# Shaping a nanobody against a SmpA / OmlA family protein

The target was a SmpA / OmlA family protein from *Bradyrhizobium erythrophlei*, possibly a single domain of it.

Target sequence: MVLACVPGNARATCGVTRASYAALQMLMAYSDVVKTLGCEGEHIFDRKDDPSMVSYEYMWDGAAPRSSVSLVFGNGKLMSMSQYNLD

Starting nanobody: QVQLVESGGGSVQAGGSLRLSCAASGSTFRFYAMGWYRQAPGKQRELVAAINSGGLTNYADFVKGRFTISRDNAKNTVYLQMNSLKPEDTAVYYCKAFASAWNSPLPGGTYWGQGTQVTVSS

Modelled complex:
């Protein structure tokens, strides 16, 4: 998701807050993360360095100016969490 | 602060090519991931291509091998080579700089350029 308004109206509620980020837990499935954050992430990069695990990075805009969240999923489970400029 | 300025847009006939450039200010360019997005009138802005600081790329499915993203860290510039252009590629193209999980821990943030118009006539 970028700064633009959503397809339809669903993304009017999106913008990751420090509170919703803090509610995330390691090993959550992507679908549970979407439920917790309130919107779909934007798939940005993949890595296949480990042949037993494909990693996907998804990004969300944060609610604060210039803020964002980067989450990495390995084999469908949340494996890494990073945030930038959340309030 | 990072400022991004796109150039290289214009009008072409279907089947033609354009090369977009995005020049970035500042000494931290090499640590950012870069992306090209596009927005057609009445449509949601969508990812076209992205490249991380190490050169790993991703492309939207609609690209189908027609576009290539690249970067030149010495020139603080990211490029989008657009070949085999179609009328449905008509949009404003935006450059984005962002920090991702694979990047340096430099001060983060998301930065957008002002966009460059691409028009493809049939």
């Amino acid at each position: 998701m970028v700064l633009a308004c959503v397809p339809g109206n669903a993304r009017a509620t999106c913008g990751v807050t420090r509170a919703s980020y803090a509610a995330l837990q390691m090993l959550m499935a992507y679908s549970d993360v979407v439920k917790t954050l309130g919107c779909e992430g934007e798939h940005i990069f993949d890595r296949k360095d480990d042949p037993s695990m494909v990693s996907y990075e998804y990004m969300w805009d944060g609610a604060a100016p210039r803020s964002s969240v980067s989450l990495v999923f390995g084999n469908g489970k949340l494996m890494s969490m990073s945030q930038y400029n959340l309030d | 602060q990072v400022q991004l300025v796109e150039s290289g847009g214009g009008s072409v006939q279907a089947g033609g090519s354009l090369r977009l450039s995005c020049a970035a200010s500042g000494s931290t360019f090499r640590f950012y991931a870069m992306g090209w997005y596009r927005q057609a009138p009445g449509k949601q802005r969508e990812l076209v291509a992205a490249i991380n600081s190490g050169g790993l790329t991703n492309y939207a499915d609609f690209v189908k091998g027609r576009f290539t993203i690249s970067r030149d860290n010495a020139k603080n510039t990211v490029y989008l080579q657009m070949n085999s252009l179609k009328p449905e590629d008509t949009a404003v193209y935006y450059c984005k700089a962002f920090a991702s999980a694979w990047n340096s821990p430099l001060p983060g943030g998301t930065y957008w350029g002002q966009g460059t118009q691409v028009t493809v006539s049939s």

The site lay mainly on the target's strands, where Ile44, Phe45, Met59, Val72 and Tyr84 mingled with charged Glu42, Arg47 and Glu57. A target loop added Arg66. Numbering is sequential along each chain, not by an antibody scheme.

All structures were computed, and every change in binding reflects a model's score for the predicted interface, not a measurement. Each variant was compared with its parent, the best design up to that point.

## CDR3 on the target's strands

The first replacement was A101Q. Binder Ala101 hydrogen-bonded through its backbone to target Glu57 and Ser70. Predicted affinity was lower. The glutamine reached target Ser70, Val72, Ser80 and Ser82, but the nanobody shifted: its Lys96 gained a salt bridge to target Asp61, while its Ala99 left target Tyr84. The added contacts apparently did not repay the displacement.

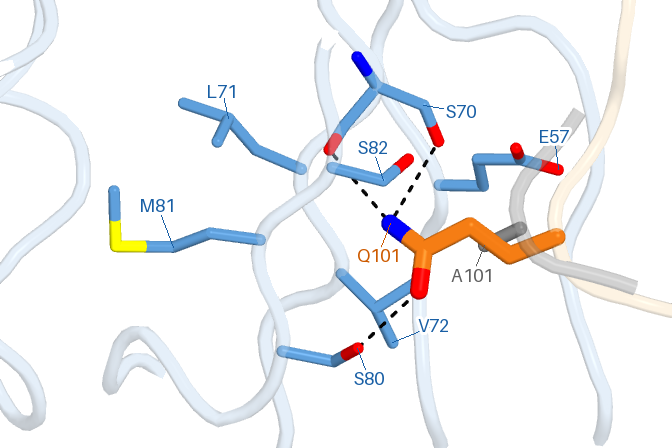
A101Q near target Glu57, Ser70, Val72 and Ser82, with the old side chain gray, the new one orange and target residues blue. Each close-up shows one of several predicted models, with close polar atoms joined by dashes; the discussion ignores those that don't recur across predictions.

S100G removed the side chain of binder Ser100, which rested on target Phe45 and made a backbone hydrogen bond to target Tyr84. This variant was far inferior by the score, with no reliable binding geometry. Glycine may have sacrificed the packing and loosened the loop.

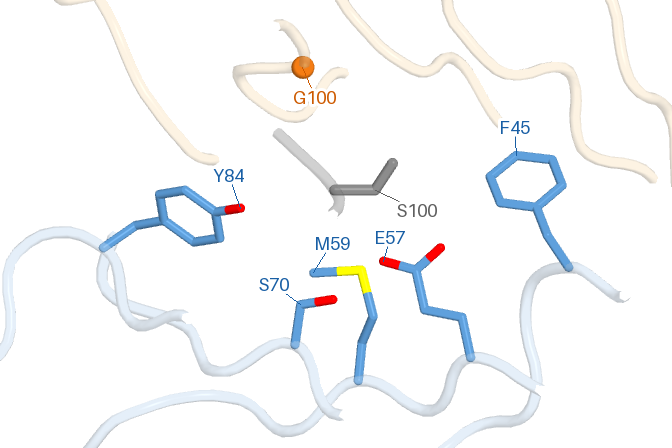
S100G beside target Phe45, Glu57 and Tyr84.

Binder Phe98 lay against target Ile44, Phe45 and Met59. F98V was predicted to weaken binding greatly, and the model could not place the nanobody with confidence. Valine is hydrophobic too, but was probably too short to span that patch.

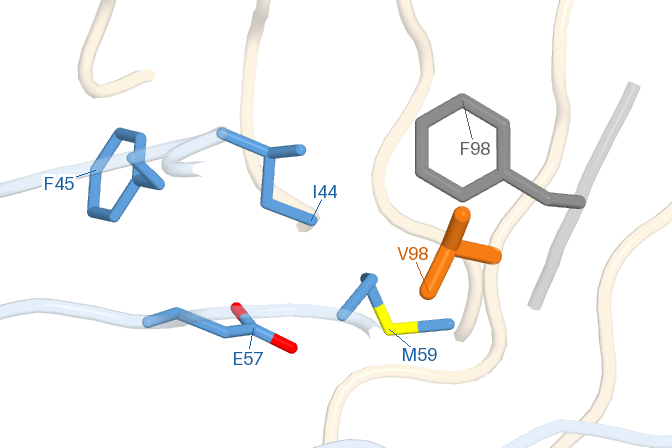
F98V with target Ile44, Phe45 and Met59.

F98H+G109R put a polar ring on the same patch and enlarged binder Gly109, which only grazed target Arg66, Tyr84 and Asn85. Predicted affinity was much lower and the pose uncertain. Histidine may have suited the nonpolar surface poorly, or the arginine may have repelled target Arg66; the two effects could not be separated.

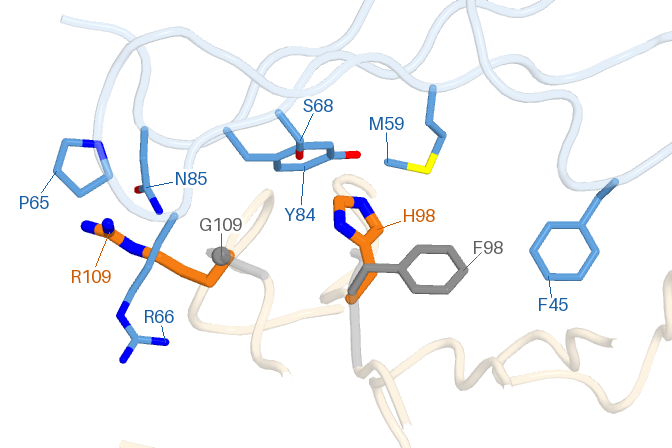
F98H+G109R with target Phe45, Met59, Arg66, Tyr84 and Asn85.

A99I enlarged binder Ala99, whose methyl group met target Tyr84. The variant proved far inferior by the score and had no dependable pose. A branched side chain probably needed more room than the tyrosine allowed.

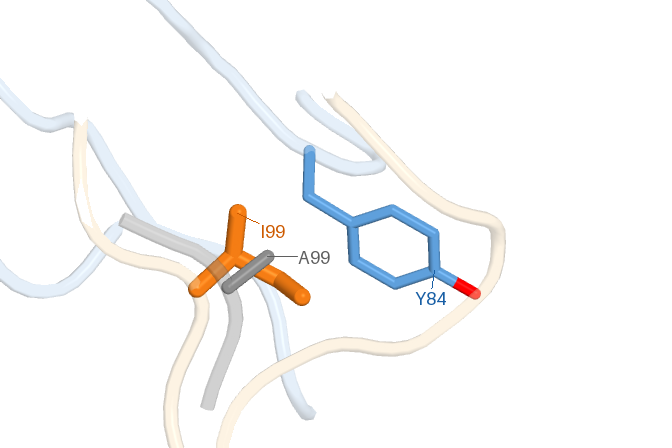
A99I next to target Tyr84.

## CDR2 and CDR3 around target Phe45 and Tyr84

L56E+Y111I changed binder Leu56, which touched target Phe45, and binder Tyr111, which lay along target Arg66. Together they were predicted to weaken binding sharply, leaving the arrangement unresolved. Either a charge against the phenylalanine or the loss of a ring beside the arginine could have been responsible.

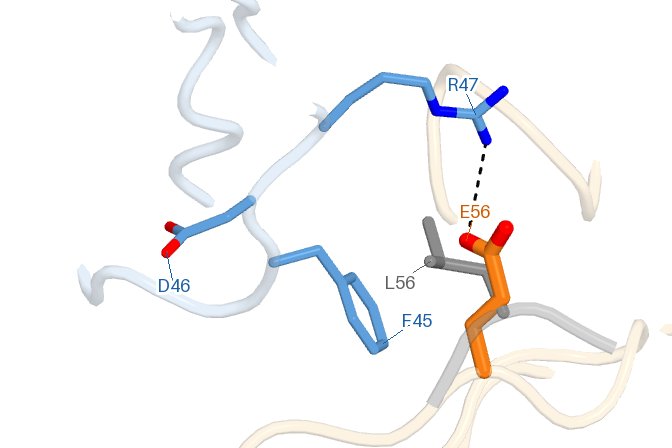
L56E, from the paired variant, near target Phe45, Asp46 and Arg47.

F98Y added just a hydroxyl to the binder ring that contacted target Ile44, Phe45 and Met59. Predicted affinity was far lower, and no trustworthy complex emerged. Taken with the valine result, this suggested a snug, nonpolar pocket that needed filling but had no place for an extra polar group.

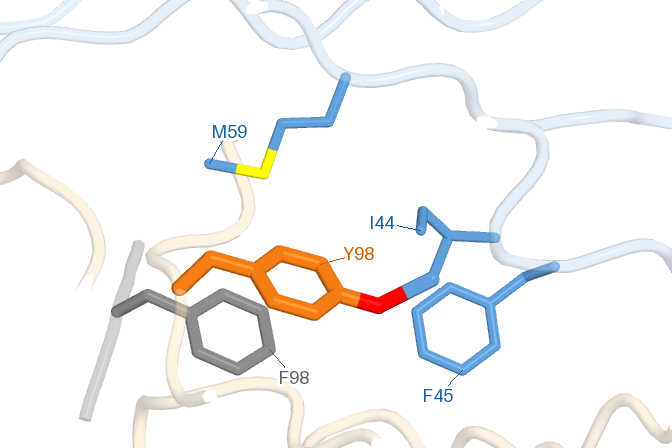
F98Y against target Ile44, Phe45 and Met59.

S100N+A101Y enlarged two binder neighbors: Ser100, in contact with target Phe45 and Tyr84, and Ala101, bonded to target Glu57 and Ser70. By the score, the pair was greatly inferior, and its placement was doubtful. Crowding was plausible, though neither replacement could be singled out.

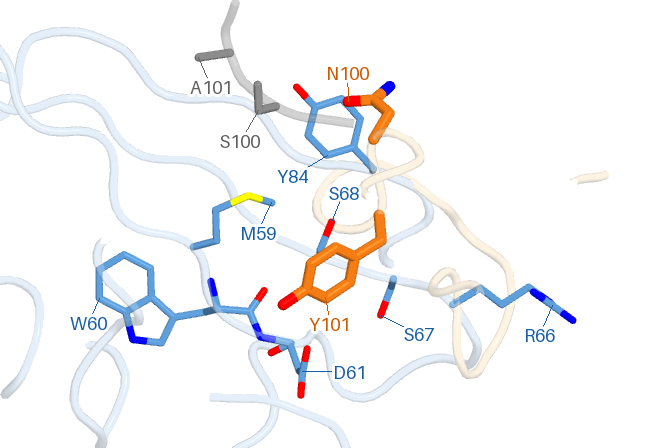
S100N+A101Y with target Met59, Arg66, Ser68 and Tyr84.

P107G replaced a CDR3 proline that had no consistent contact with the target. It was predicted to weaken binding. The glycine merely brushed target Tyr84, so contacts offered little explanation; added loop flexibility was one possibility.

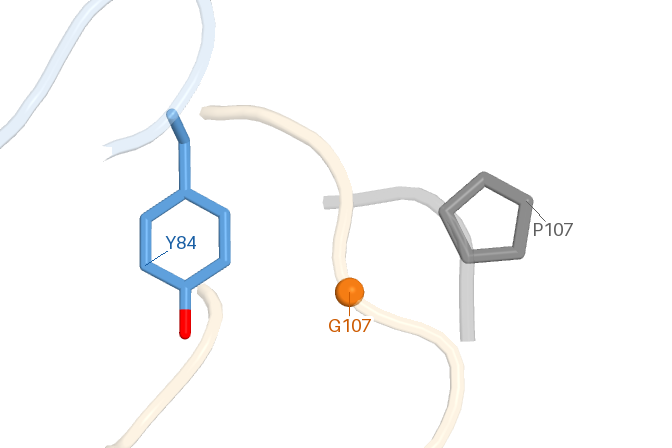
P107G near target Tyr84.

N52D+P107G combined that glycine with a replacement of binder Asn52, which sat on target Phe45. This time predicted affinity was higher, and the variant became the parent, carrying both changes forward. Asp52 kept the Phe45 contact and formed a salt bridge to target Arg47, while Gly107 skimmed target Asn85. Since P107G alone had been unfavorable, the gain most likely came from aspartate, which adds a complementary charge in nearly the same shape as asparagine.

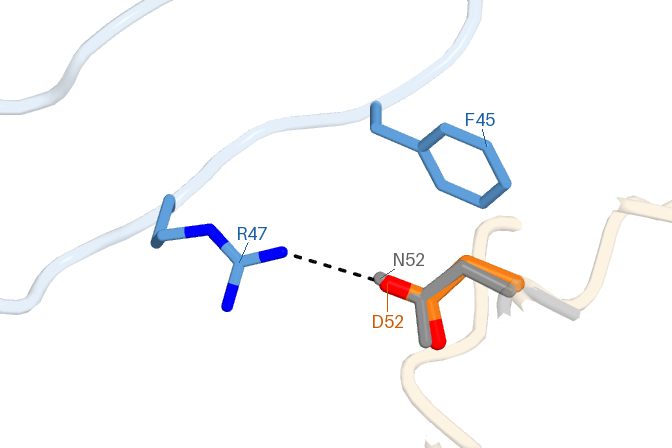
N52D, from the paired variant, with target Phe45 and Arg47.

In N58M+A101W, the residues replaced were binder Asn58, which touched target Ile44 and hydrogen-bonded to its backbone, and binder Ala101, with its bonds to target Glu57 and Ser70. The result was far inferior to the new parent by the score, without a credible pose. Methionine could not reproduce the amide's hydrogen bond and tryptophan may have been too bulky, but their shares of the loss were unknown.

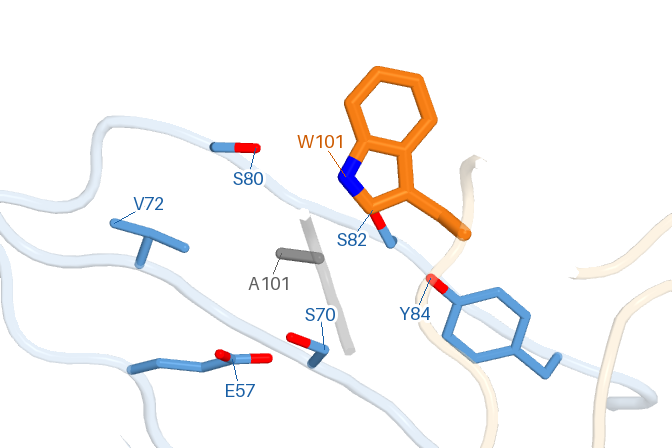
A101W, from the paired variant, among target Glu57, Ser70, Val72 and Tyr84.

## The target's Arg66 loop and Arg47 flank

T110V exchanged a hydroxyl for a methyl at binder Thr110, which packed against target Arg66 and made two hydrogen bonds to it through its own backbone. The replacement was predicted to strengthen binding and was carried forward. Val110 kept the packing and the bond between the two backbones, though the second bond was absent from this model. Contacts did not explain the gain; valine may have favored an extended backbone or better matched the arginine's nonpolar stem.

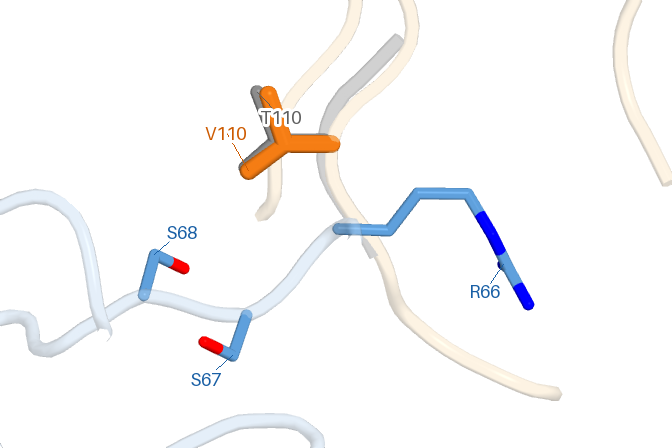
T110V beside target Arg66, Ser67 and Ser68.

In this parent, binder Ser100 touched target Phe45 and hydrogen-bonded to target Glu57. With S100I, predicted affinity was much lower and the docking became unreliable. Isoleucine probably forced nonpolar bulk into a spot bordered by charged residues.

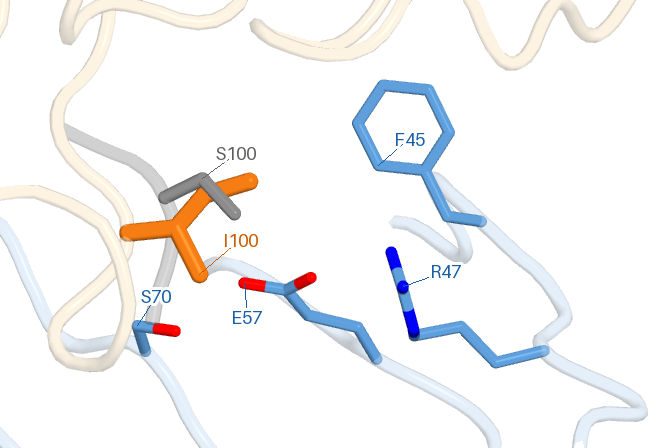
S100I with target Phe45, Arg47, Glu57 and Ser70.

Y111R replaced binder Tyr111, which now both packed against target Arg66 and hydrogen-bonded to it. The variant was markedly inferior by the score, with no convincing pose. An aromatic face can lie favorably against arginine, and both replacements tried here removed that ring. This one may also have introduced charge repulsion.

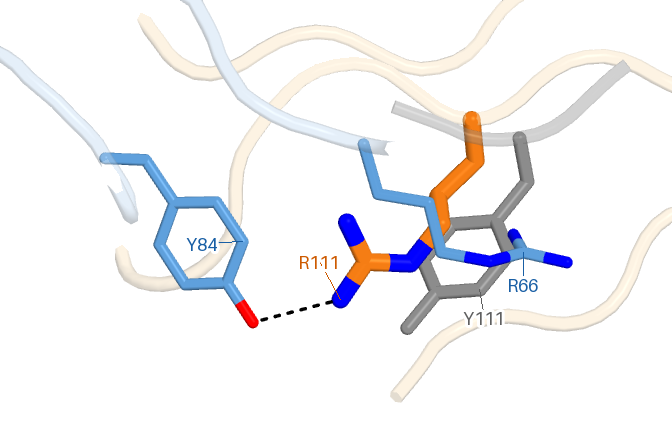
Y111R near target Arg66 and Tyr84.

S100D put an acid in place of the binder serine that contacted target Phe45 and Glu57. It was predicted to strengthen binding, giving a new parent. Asp100 traded those contacts for a salt bridge to target Arg47, joining binder Asp52. Binder Ala101 lost its bonds to target Glu57 and Ser70 but settled against target Tyr84, and binder Trp102 exchanged target Glu57 for Asp49. The charge pairing, which glycine, asparagine and isoleucine could not offer, probably outweighed the losses.

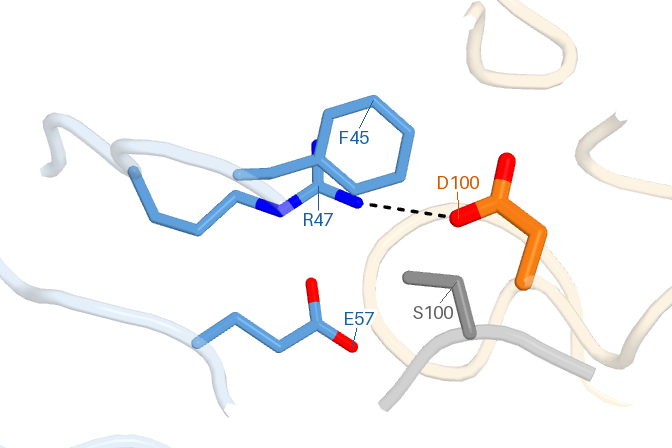
S100D with target Phe45, Arg47 and Glu57.

L56I+F98Y altered binder Leu56, now against target Phe45 and Arg47, and binder Phe98, still on target Ile44, Phe45 and Met59. Predicted affinity was far lower, and the binding mode could not be established. F98Y alone had done similar harm to the starting design and may have sufficed here, leaving the effect of L56I unknown.

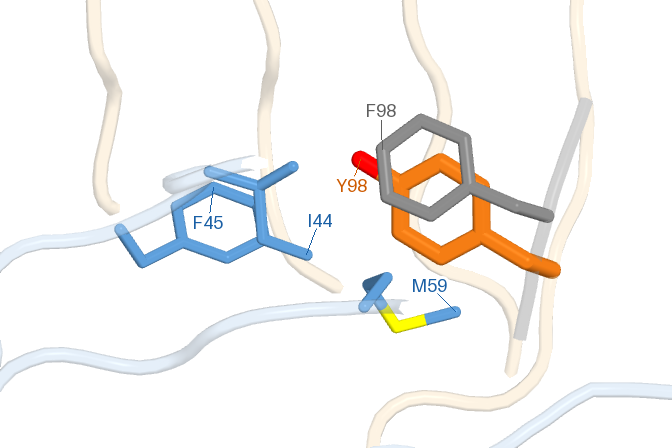
F98Y, from the paired variant, with target Ile44, Phe45 and Met59.

## The interface as a whole

The best design carried N52D+S100D+P107G+T110V. It was far superior to the starting nanobody by the score, and its interface was modelled with confidence.

Final nanobody: QVQLVESGGGSVQAGGSLRLSCAASGSTFRFYAMGWYRQAPGKQRELVAAIDSGGLTNYADFVKGRFTISRDNAKNTVYLQMNSLKPEDTAVYYCKAFADAWNSPLGGGVYWGQGTQVTVSS

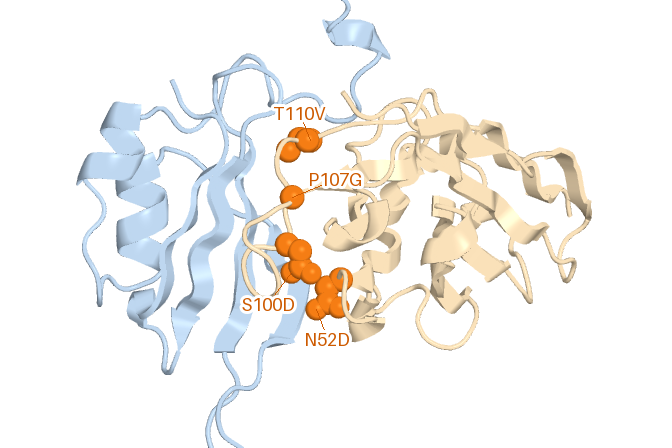
The whole final complex, with the target pale blue, the binder pale orange and side chains that differ from the start as orange spheres.

The predictions favored a nonpolar center, with binder Phe98 on target Ile44, Phe45 and Met59, supported by binder Ala33, Leu47, Ala50 and Leu56. Beside it, they favored short acids at binder positions 52 and 100, both paired with target Arg47, and small alanines at 99 and 101 against target Tyr84. At target Arg66, they preferred binder Val110, with its backbone hydrogen bonding, and aromatic Tyr111.

Binder Tyr37 bonded to target Glu42, binder Asn58 to the backbone of target Ile44, and binder Trp102 lay against target Arg47, Asp49 and Val72. None was changed alone, so their individual importance remained untested. Binder Gly107 was carried along without evidence of a benefit of its own.

The predictions argued against shrinking binder Phe98 or making it more polar, adding bulk at binder positions 99 and 101, using glycine or isoleucine at 100, and placing a positive charge at 111 beside target Arg66.